Design review of a minibinder against a fungal CMP/dCMP-type deaminase domain-containing protein

Target sequence: MTSSDDLHFMKLAIEQANLSEPVETAYCVGAVLVKDSQILSKGYSRELEGNTHAEECALKKLHDITEAKGAIMYTTMEPCSKRLSGNKPCVERIVETGIKKIVIGIKEPDKFVKCEGISILQANGIEVINVPELEEECKKPSKHILG

Starting binder, 94 residues: SLFEELLDSLDPDEDPEEAAVKVVRTIMESGESSEFIREMYAFLARNGFPDGLAEIARYILRQYRAARAGFANYSREERKTVIVLLALDLMDPH

A model of the two together, with the target as the first chain:
């Protein structure tokens, strides 16, 4: 059973995903970073320049990246583990911060590349949990890709 | 290859960013993304960008975006290389 806090913050991540302008080639993902039940930052796909991902945007918008240590990140989709462009994947960014827990709406579909984000996060001691109650709501912002 | 035929079929006067979108769309619709991705990397390797040169690729894309008017001076293979790099950038879908 998903906690009420996890439901609440995932709904806020979905709201972030809805801010992303749909593009033909990419999902719309949202992320919220939380510590001590307070929102530290929010981000969404392509919010910043350079084909930025939601998790990347949330982290880059922090005044002090050390604030992320021990935080919980809510993201509507599994963080990327490999970027085809060679840019730093979000899993690597997350591991470097000391975030203790990631709450995920959906796994990345195998439409583009196989994502190993959950496995890598767990191998680095980060707790990963799902919010199955909000699976369809997490998919909806990306229906232009997912169908 | 089918990928090289796709690149050869693109309008030579088309904006490279629009061409890159068409490449990605074709790959997504094909159901054969893994094969096309392998061919894209093989194409880049043959044109001097083996795997692990992401910094060089990003540098080239920044130069292209900063000096779009200079694109008319690119060779046919340089044009294709930019299109492939843009397509790979677009295929980071999060």
């Amino acid at each position: 059973m998903t906690s009420s806090d996890d439901l609440h913050f995932m709904k806020l991540a979905i709201e972030q995903a809805n801010l992303s302008e749909p593009v033909e080639t990419a999902y719309c993902v949202g992320a919220v970073l939380v510590k001590d039940s307070q929102i530290l930052s929010k981000g969404y796909s392509r919010e910043l320049e350079g084909n930025t991902h939601a998790e990347e945007c949330a982290l880059k918008k922090l005044h002090d990246i050390t604030e992320a240590k021990g935080a919980i990140m809510y993201t509507t989709m599994e963080p990327c583990s490999k970027r085809l462009s060679g840019n730093k994947p979000c899993v690597e960014r997350i591991v470097e911060t000391g975030i203790k827990k990631i709450v995920i709406g959906i796994k990345e579909p195998d439409k583009f590349v196989k994502c190993e984000g959950i496995s890598i996060l767990q191998a680095n001691g980060i707790e990963v949990i799902n919010v199955p109650e909000l699976e369809e709501e997490c998919k909806k912002p990306s229906k232009h890709i997912l169908g | 290859s089918l990928f090289e035929e796709l690149l050869d079929s693109l309008d030579p006067d088309e904006d490279p960013e629009e061409a890159a979108v068409k490449v990605v769309r074709t790959i997504m619709e094909s159901g054969e993304s893994s094969e096309f991705i392998r061919e894209m990397y093989a194409f880049l390797a043959r044109n001097g960008f083996p795997d692990g040169l992401a910094e060089i690729a990003r540098y080239i894309l920044r130069q292209y975006r900063a000096a779009r008017a200079g694109f008319a001076n690119y060779s046919r293979e340089e044009r294709k290389t930019v299109i492939v790099l843009l397509a790979l950038d677009l295929m980071d879908p999060h």

The site consists mostly of target loops. The binder's C-terminal tail lies in a pocket lined by the target's Tyr27, His53, Met77 to Cys80 and Glu108, while its helices meet the target's Glu24 and Thr25, the loop from Arg83 to Asn87, and Phe112. All structures and changes in binding described here are computed, and none has been measured.

The first mutant has histidine in place of the binder's Asp92, a tail residue that forms a salt bridge with the target's Arg83 and hydrogen bonds with its Leu84 and Ser85. Applied to the starting binder, this mutation is predicted to be detrimental to binding. No reliable pose emerges, probably because a bulkier, mostly neutral ring cannot replace the carboxylate. Asp92 stays.

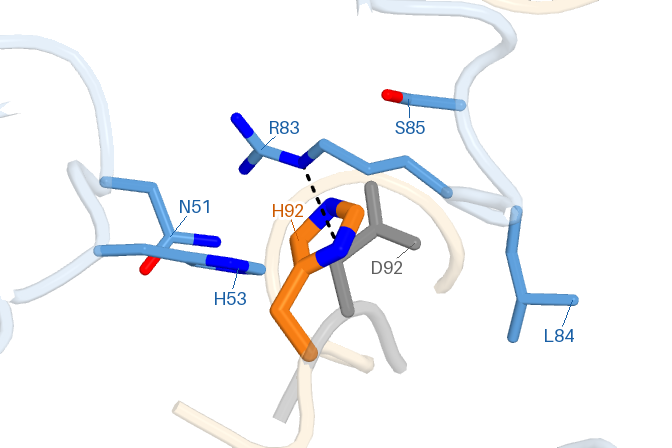
Histidine in place of Asp92 near the target's Asn51, His53 and Arg83 to Ser85, with the old side chain gray, the new one orange and target residues blue. Here and below, any dashes link polar atoms that lie close in one sampled model; the description keeps to bonds found in a majority of the models.

Next is alanine in place of Arg25, which rests against the target's Glu24 from helix 2 and forms a salt bridge with it. The modelled mutant is seemingly a weaker binder and is dropped. Its placement is uncertain, and the lost charge pair is a likely cause.

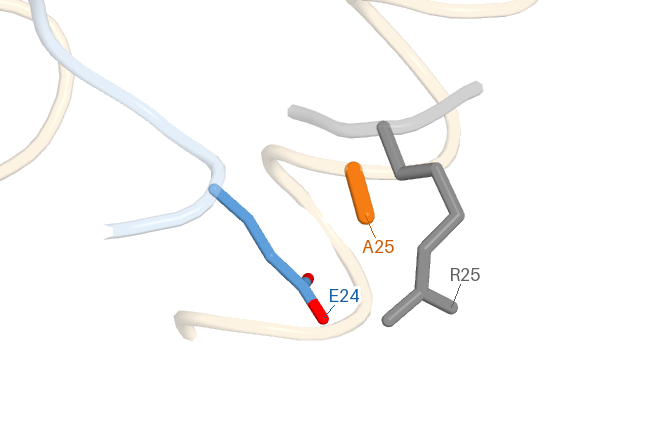
Alanine in place of Arg25, beside the target's Glu24.

In helix 4, lysine goes in place of Arg58, which hydrogen bonds to the target's Asn87 and Gly86 backbone. The computed call is that binding is flat. Lysine keeps only the Asn87 bond, and the binder's Tyr41 and Leu88 lose their packing against the target's Leu84. Arginine's extra contacts appear dispensable, though the starting design remains the best so far.

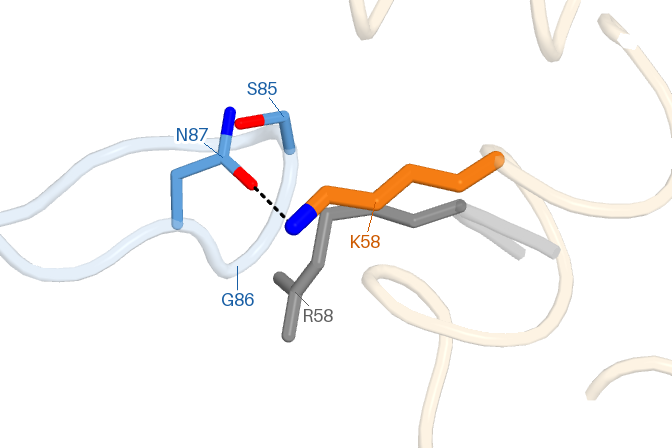
Lysine in place of Arg58, with the target's Ser85, Gly86 and Asn87.

Another mutant has glutamine in place of the terminal His94. The histidine sits against the target's Tyr27, His53, Met77, Pro79 and Cys80, and its side chain hydrogen bonds to Glu108 and the Glu78 backbone. Modelling suggests that the binder gains affinity, making this the best design so far. Glutamine keeps the hydrogen bonds and reaches the target's Val29, but gives up Tyr27, Pro79 and Cys80. A flexible amide may meet the polar partners more comfortably than a ring, although the contacts alone do not explain the gain.

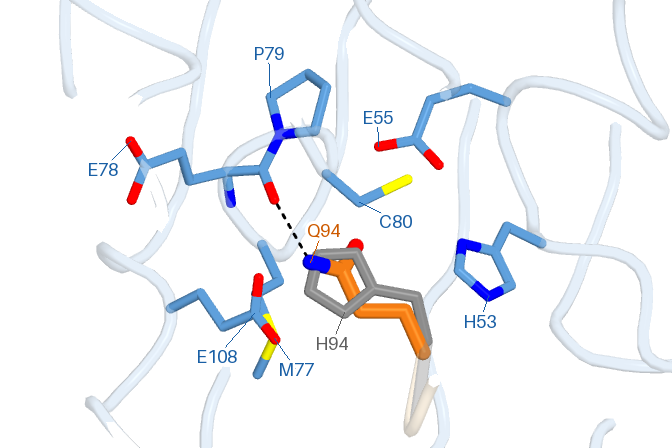
Glutamine in place of His94, among the target's His53, Glu55, Met77 to Cys80 and Glu108.

Glycine then goes in place of that Gln94, with its bonds to the target's Glu78 and Glu108. This mutation is predicted to be highly detrimental to binding, and glutamine is retained. The mutant has no dependable pose, suggesting that the tail needs a side chain to anchor it in the pocket.

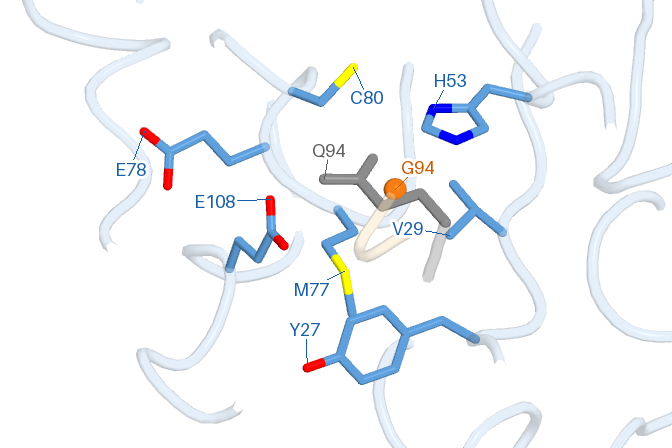
Glycine in place of Gln94, with the target's Tyr27, Val29, His53, Met77, Glu78, Cys80 and Glu108.

Leucine in place of Ala54 enlarges a helix 4 residue that lies against the target's Gly86. Modelled in complex, the mutant seems no different as a binder and is not adopted. Leucine only grazes the target's Leu84 to Gly86, so its bulk apparently finds nothing to fill.

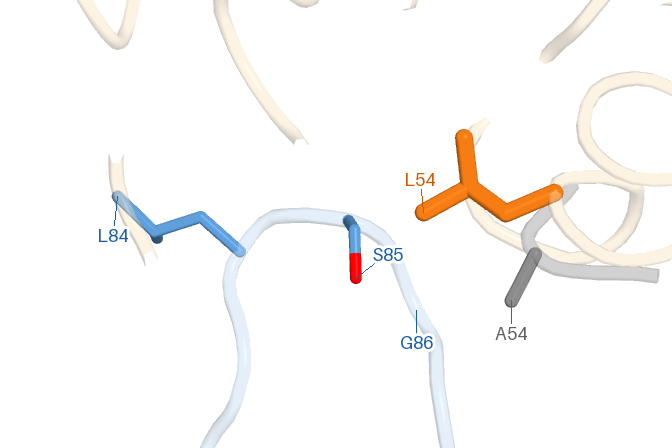
Leucine in place of Ala54, near the target's Leu84, Ser85 and Gly86.

One mutant combines leucine in place of Ile37, tyrosine in place of Arg58, valine in place of Leu88 and asparagine in place of Asp92. Ile37 and Leu88 pack against the target's Leu84, Arg58 by now only brushes Gly86 and Asn87, and Asp92 pairs with Arg83. Predicted binding is sharply down, and the set is discarded. With no trustworthy pose, the cause is open. Losing the charge at 92 would fit the histidine result, but reshaping the surface around the target's Leu84 could also matter.

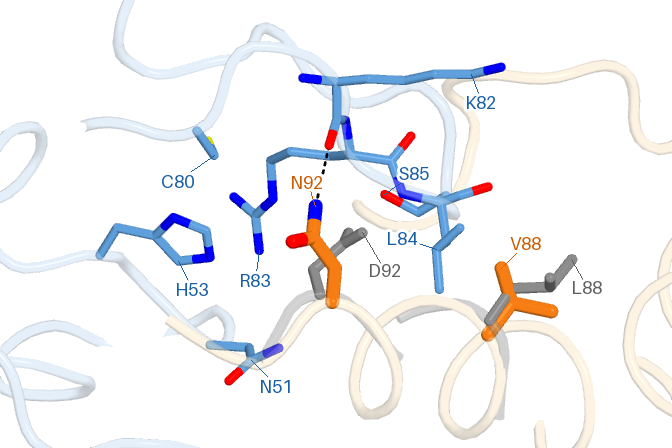
Asparagine in place of Asp92 and valine in place of Leu88, with the target's Asn51, His53, Cys80 and Lys82 to Ser85.

Isoleucine in place of Val21 alters a helix 2 residue that hardly reaches the target's Glu24. Modelling suggests that the binder retains its affinity. The contact stays marginal, which probably explains the indifference, and valine is kept.

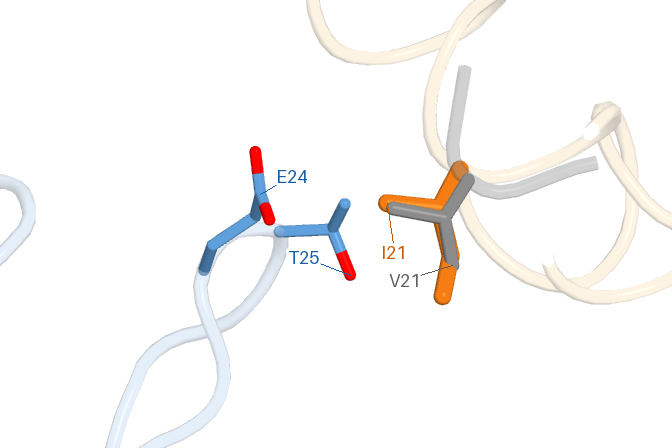
Isoleucine in place of Val21, near the target's Glu24 and Thr25.

Back in the tail, methionine goes in place of Pro93, which lies against the target's Tyr27 and shares a backbone hydrogen bond with it. The mutation is predicted to be strongly beneficial and joins Gln94 in the best design so far. Methionine preserves both interactions and extends to the target's Lys111, Phe112 and Ile145, while Gln94 now touches the target's Cys80. The long, flexible side chain probably covers a hydrophobic patch that proline is too short to fill.

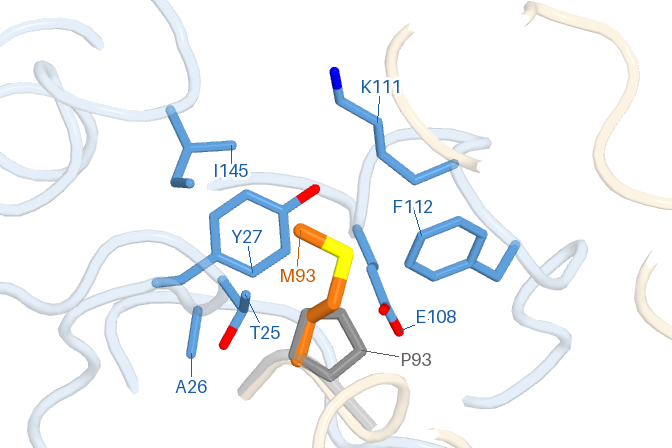
Methionine in place of Pro93, with the target's Thr25 to Tyr27, Glu108, Lys111, Phe112 and Ile145.

Alanine in place of Leu53 trims a binder loop residue that leans on the target's Ser85. The modelled mutant appears to bind about as well, and the best design so far is unchanged. Alanine scarcely meets Ser85, so leucine's contact with this small polar residue seems to contribute little.

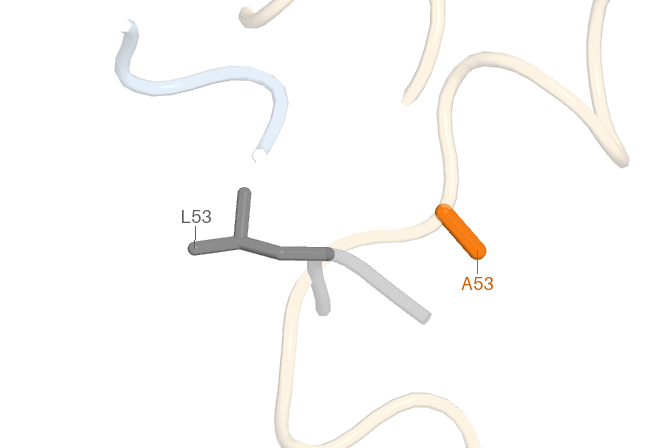
Alanine in place of Leu53, with the old binder laid onto the new pose and no target residue close enough to draw.

The next mutation is isoleucine in place of Val24, which packs from helix 2 against the target's Thr25 and Phe112. Here the computed call is that binding is far down, so valine stays. No convincing pose is found. The position may be too snug for even one more carbon.

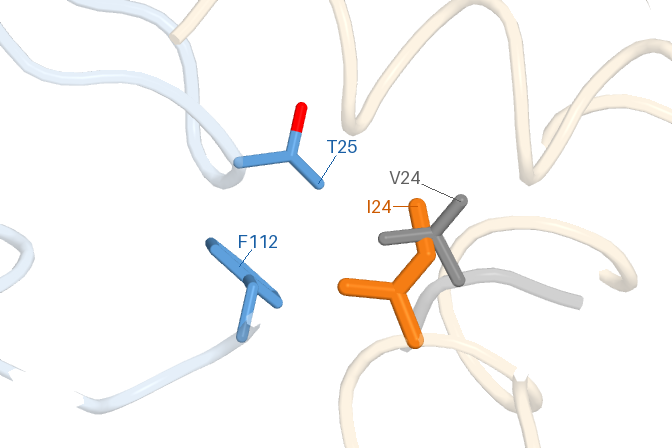
Isoleucine in place of Val24, beside the target's Thr25 and Phe112.

A mutant in helix 4 and the preceding loop carries leucine in place of Gly52, asparagine in place of Leu53, threonine in place of Ile56 and arginine in place of Tyr64. Of the old residues, only Leu53 steadily touches the target, at Ser85. Modelling suggests a gain in affinity, and all four enter the best design so far. Leu52 now packs against the target's Ser85, while the other new residues make only glancing contact. The binder's unchanged Ala57 meets the target's Asn87, and its Leu61 and Arg65 meet the target's Glu49, the arginine through a salt bridge. Helix 4 may be seated better, but no single mutation can be credited.

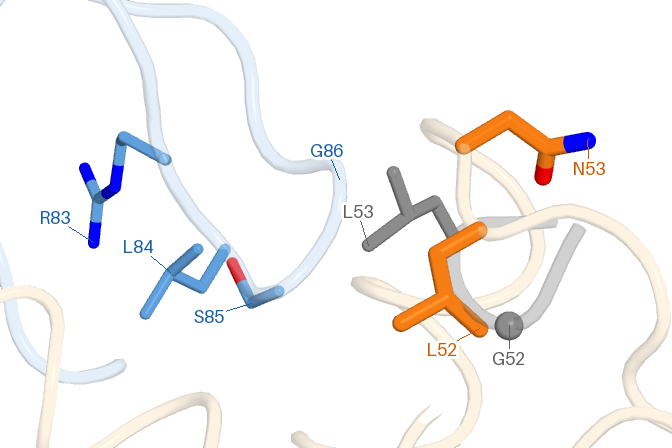
Asparagine in place of Leu53 and leucine in place of Gly52, with the target's Arg83 to Gly86.

Another combination has serine in place of Ala19, glutamate in place of Ala42, and proline in place of both Leu52 and Met93. Neither alanine has a lasting target contact, whereas Leu52 touches the target's Ser85 and Met93 spans its Ala26, Tyr27, Lys111, Phe112 and Ile145. The set is predicted to be very detrimental and is not carried forward. Pro93 holds only Ala26 and Tyr27, Pro52 just skims the target, and the binder's Val24 loses Phe112. The earlier single mutation at 93 makes that reversal a likely contributor, though the others may add to it.

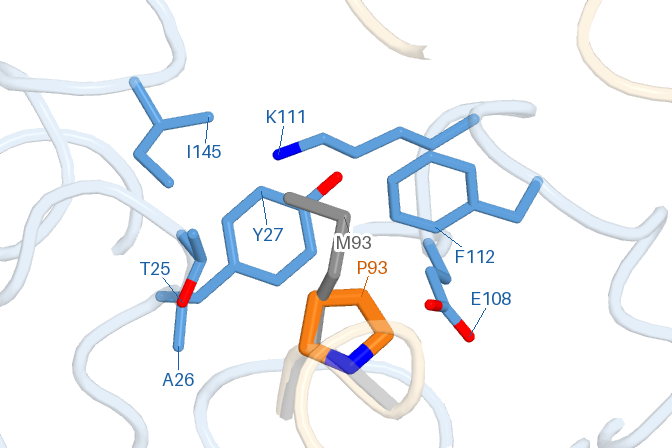
Proline in place of Met93, with the target's Thr25 to Tyr27, Glu108, Lys111, Phe112 and Ile145.

Glutamine in place of Glu39 removes a helix 3 charge with no consistent target contact. In the model, this mutant is seemingly no different as a binder. Glutamine also stays clear of the target, the likely reason, and Glu39 remains.

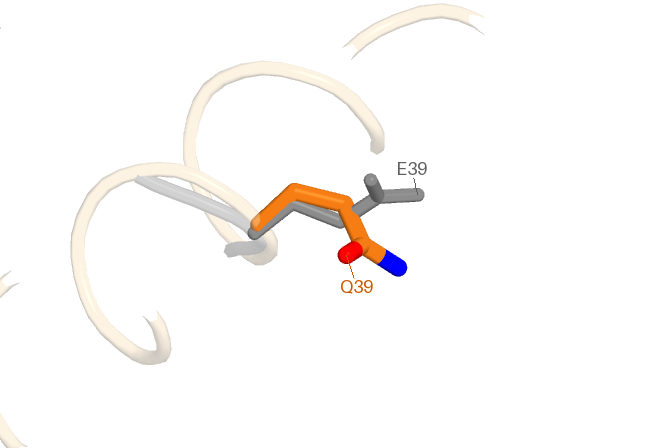
Glutamine in place of Glu39, with no target residue near enough to draw.

A further mutant has phenylalanine in place of Tyr41, proline in place of both Leu52 and Met93, and histidine in place of Gln94. Tyr41 packs against the target's Leu84 and hydrogen bonds to its backbone, Leu52 touches Ser85, Met93 reaches the Phe112 patch, and Gln94 bonds to Glu78 and Glu108. Predicted binding is steeply down, and the mutant is set aside. Phe41 lacks the hydroxyl for the Leu84 bond, Pro93 misses Lys111 and Ile145, and His94 bonds to the target's His53 but no longer to Glu108. The binder's Asp92 also loses some hydrogen bonds. Undoing both favorable tail mutations probably contributes, but the individual effects cannot be separated.

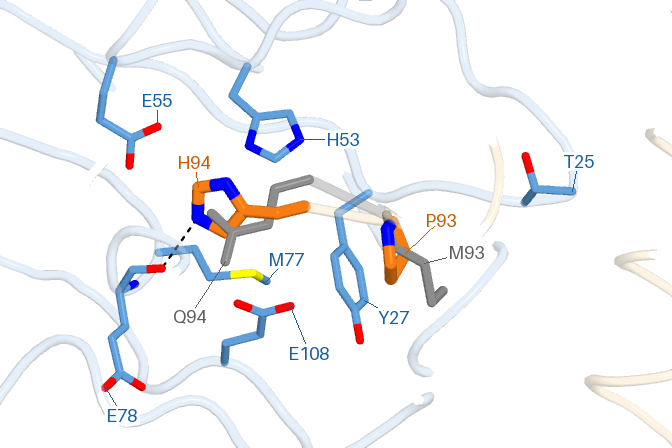
Histidine in place of Gln94 and proline in place of Met93, with the target's Thr25, Tyr27, His53, Glu55, Met77, Glu78 and Glu108.

The best design overall carries Leu52, Asn53, Thr56, Arg64, Met93 and Gln94. It is predicted to bind far better than the start, with a confidently modelled interface.

Final sequence: SLFEELLDSLDPDEDPEEAAVKVVRTIMESGESSEFIREMYAFLARNGFPDLNAETARYILRQRRAARAGFANYSREERKTVIVLLALDLMDMQ

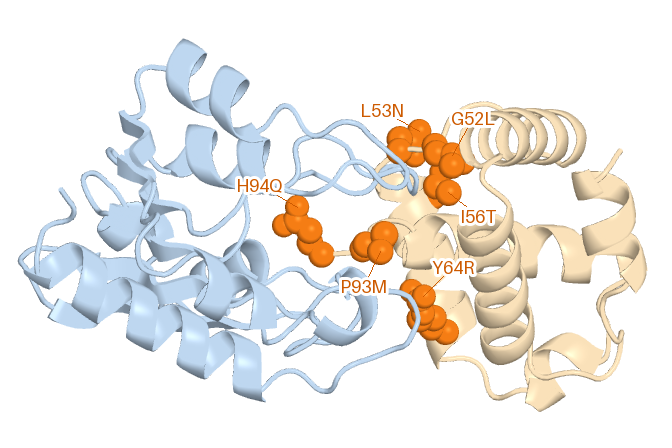
The final complex, with the target pale blue, the binder pale orange and side chains that differ from the start as orange spheres.

The predictions favor a binder anchored by its tail: aspartate at 92 for the target's Arg83 and Ser85, a long hydrophobic side chain such as methionine at 93 for Tyr27, Phe112 and Ile145, and glutamine at 94 for Glu78 and Glu108. In helix 2, they favor valine at 24 against the target's Thr25 and Phe112, and arginine at 25 opposite its Glu24. The binder's Ile37, Tyr41, Leu88 and Met91 surround the target's Leu84, and its Leu52 and Arg65 reach Ser85 and Glu49, though none of these is tested alone. Single substitutions at binder positions 21, 39, 53, 54 and 58 make little predicted difference. The models argue against removing the charge at 25 or 92, enlarging Val24, returning to proline at 93 or leaving the terminal pocket without a side chain.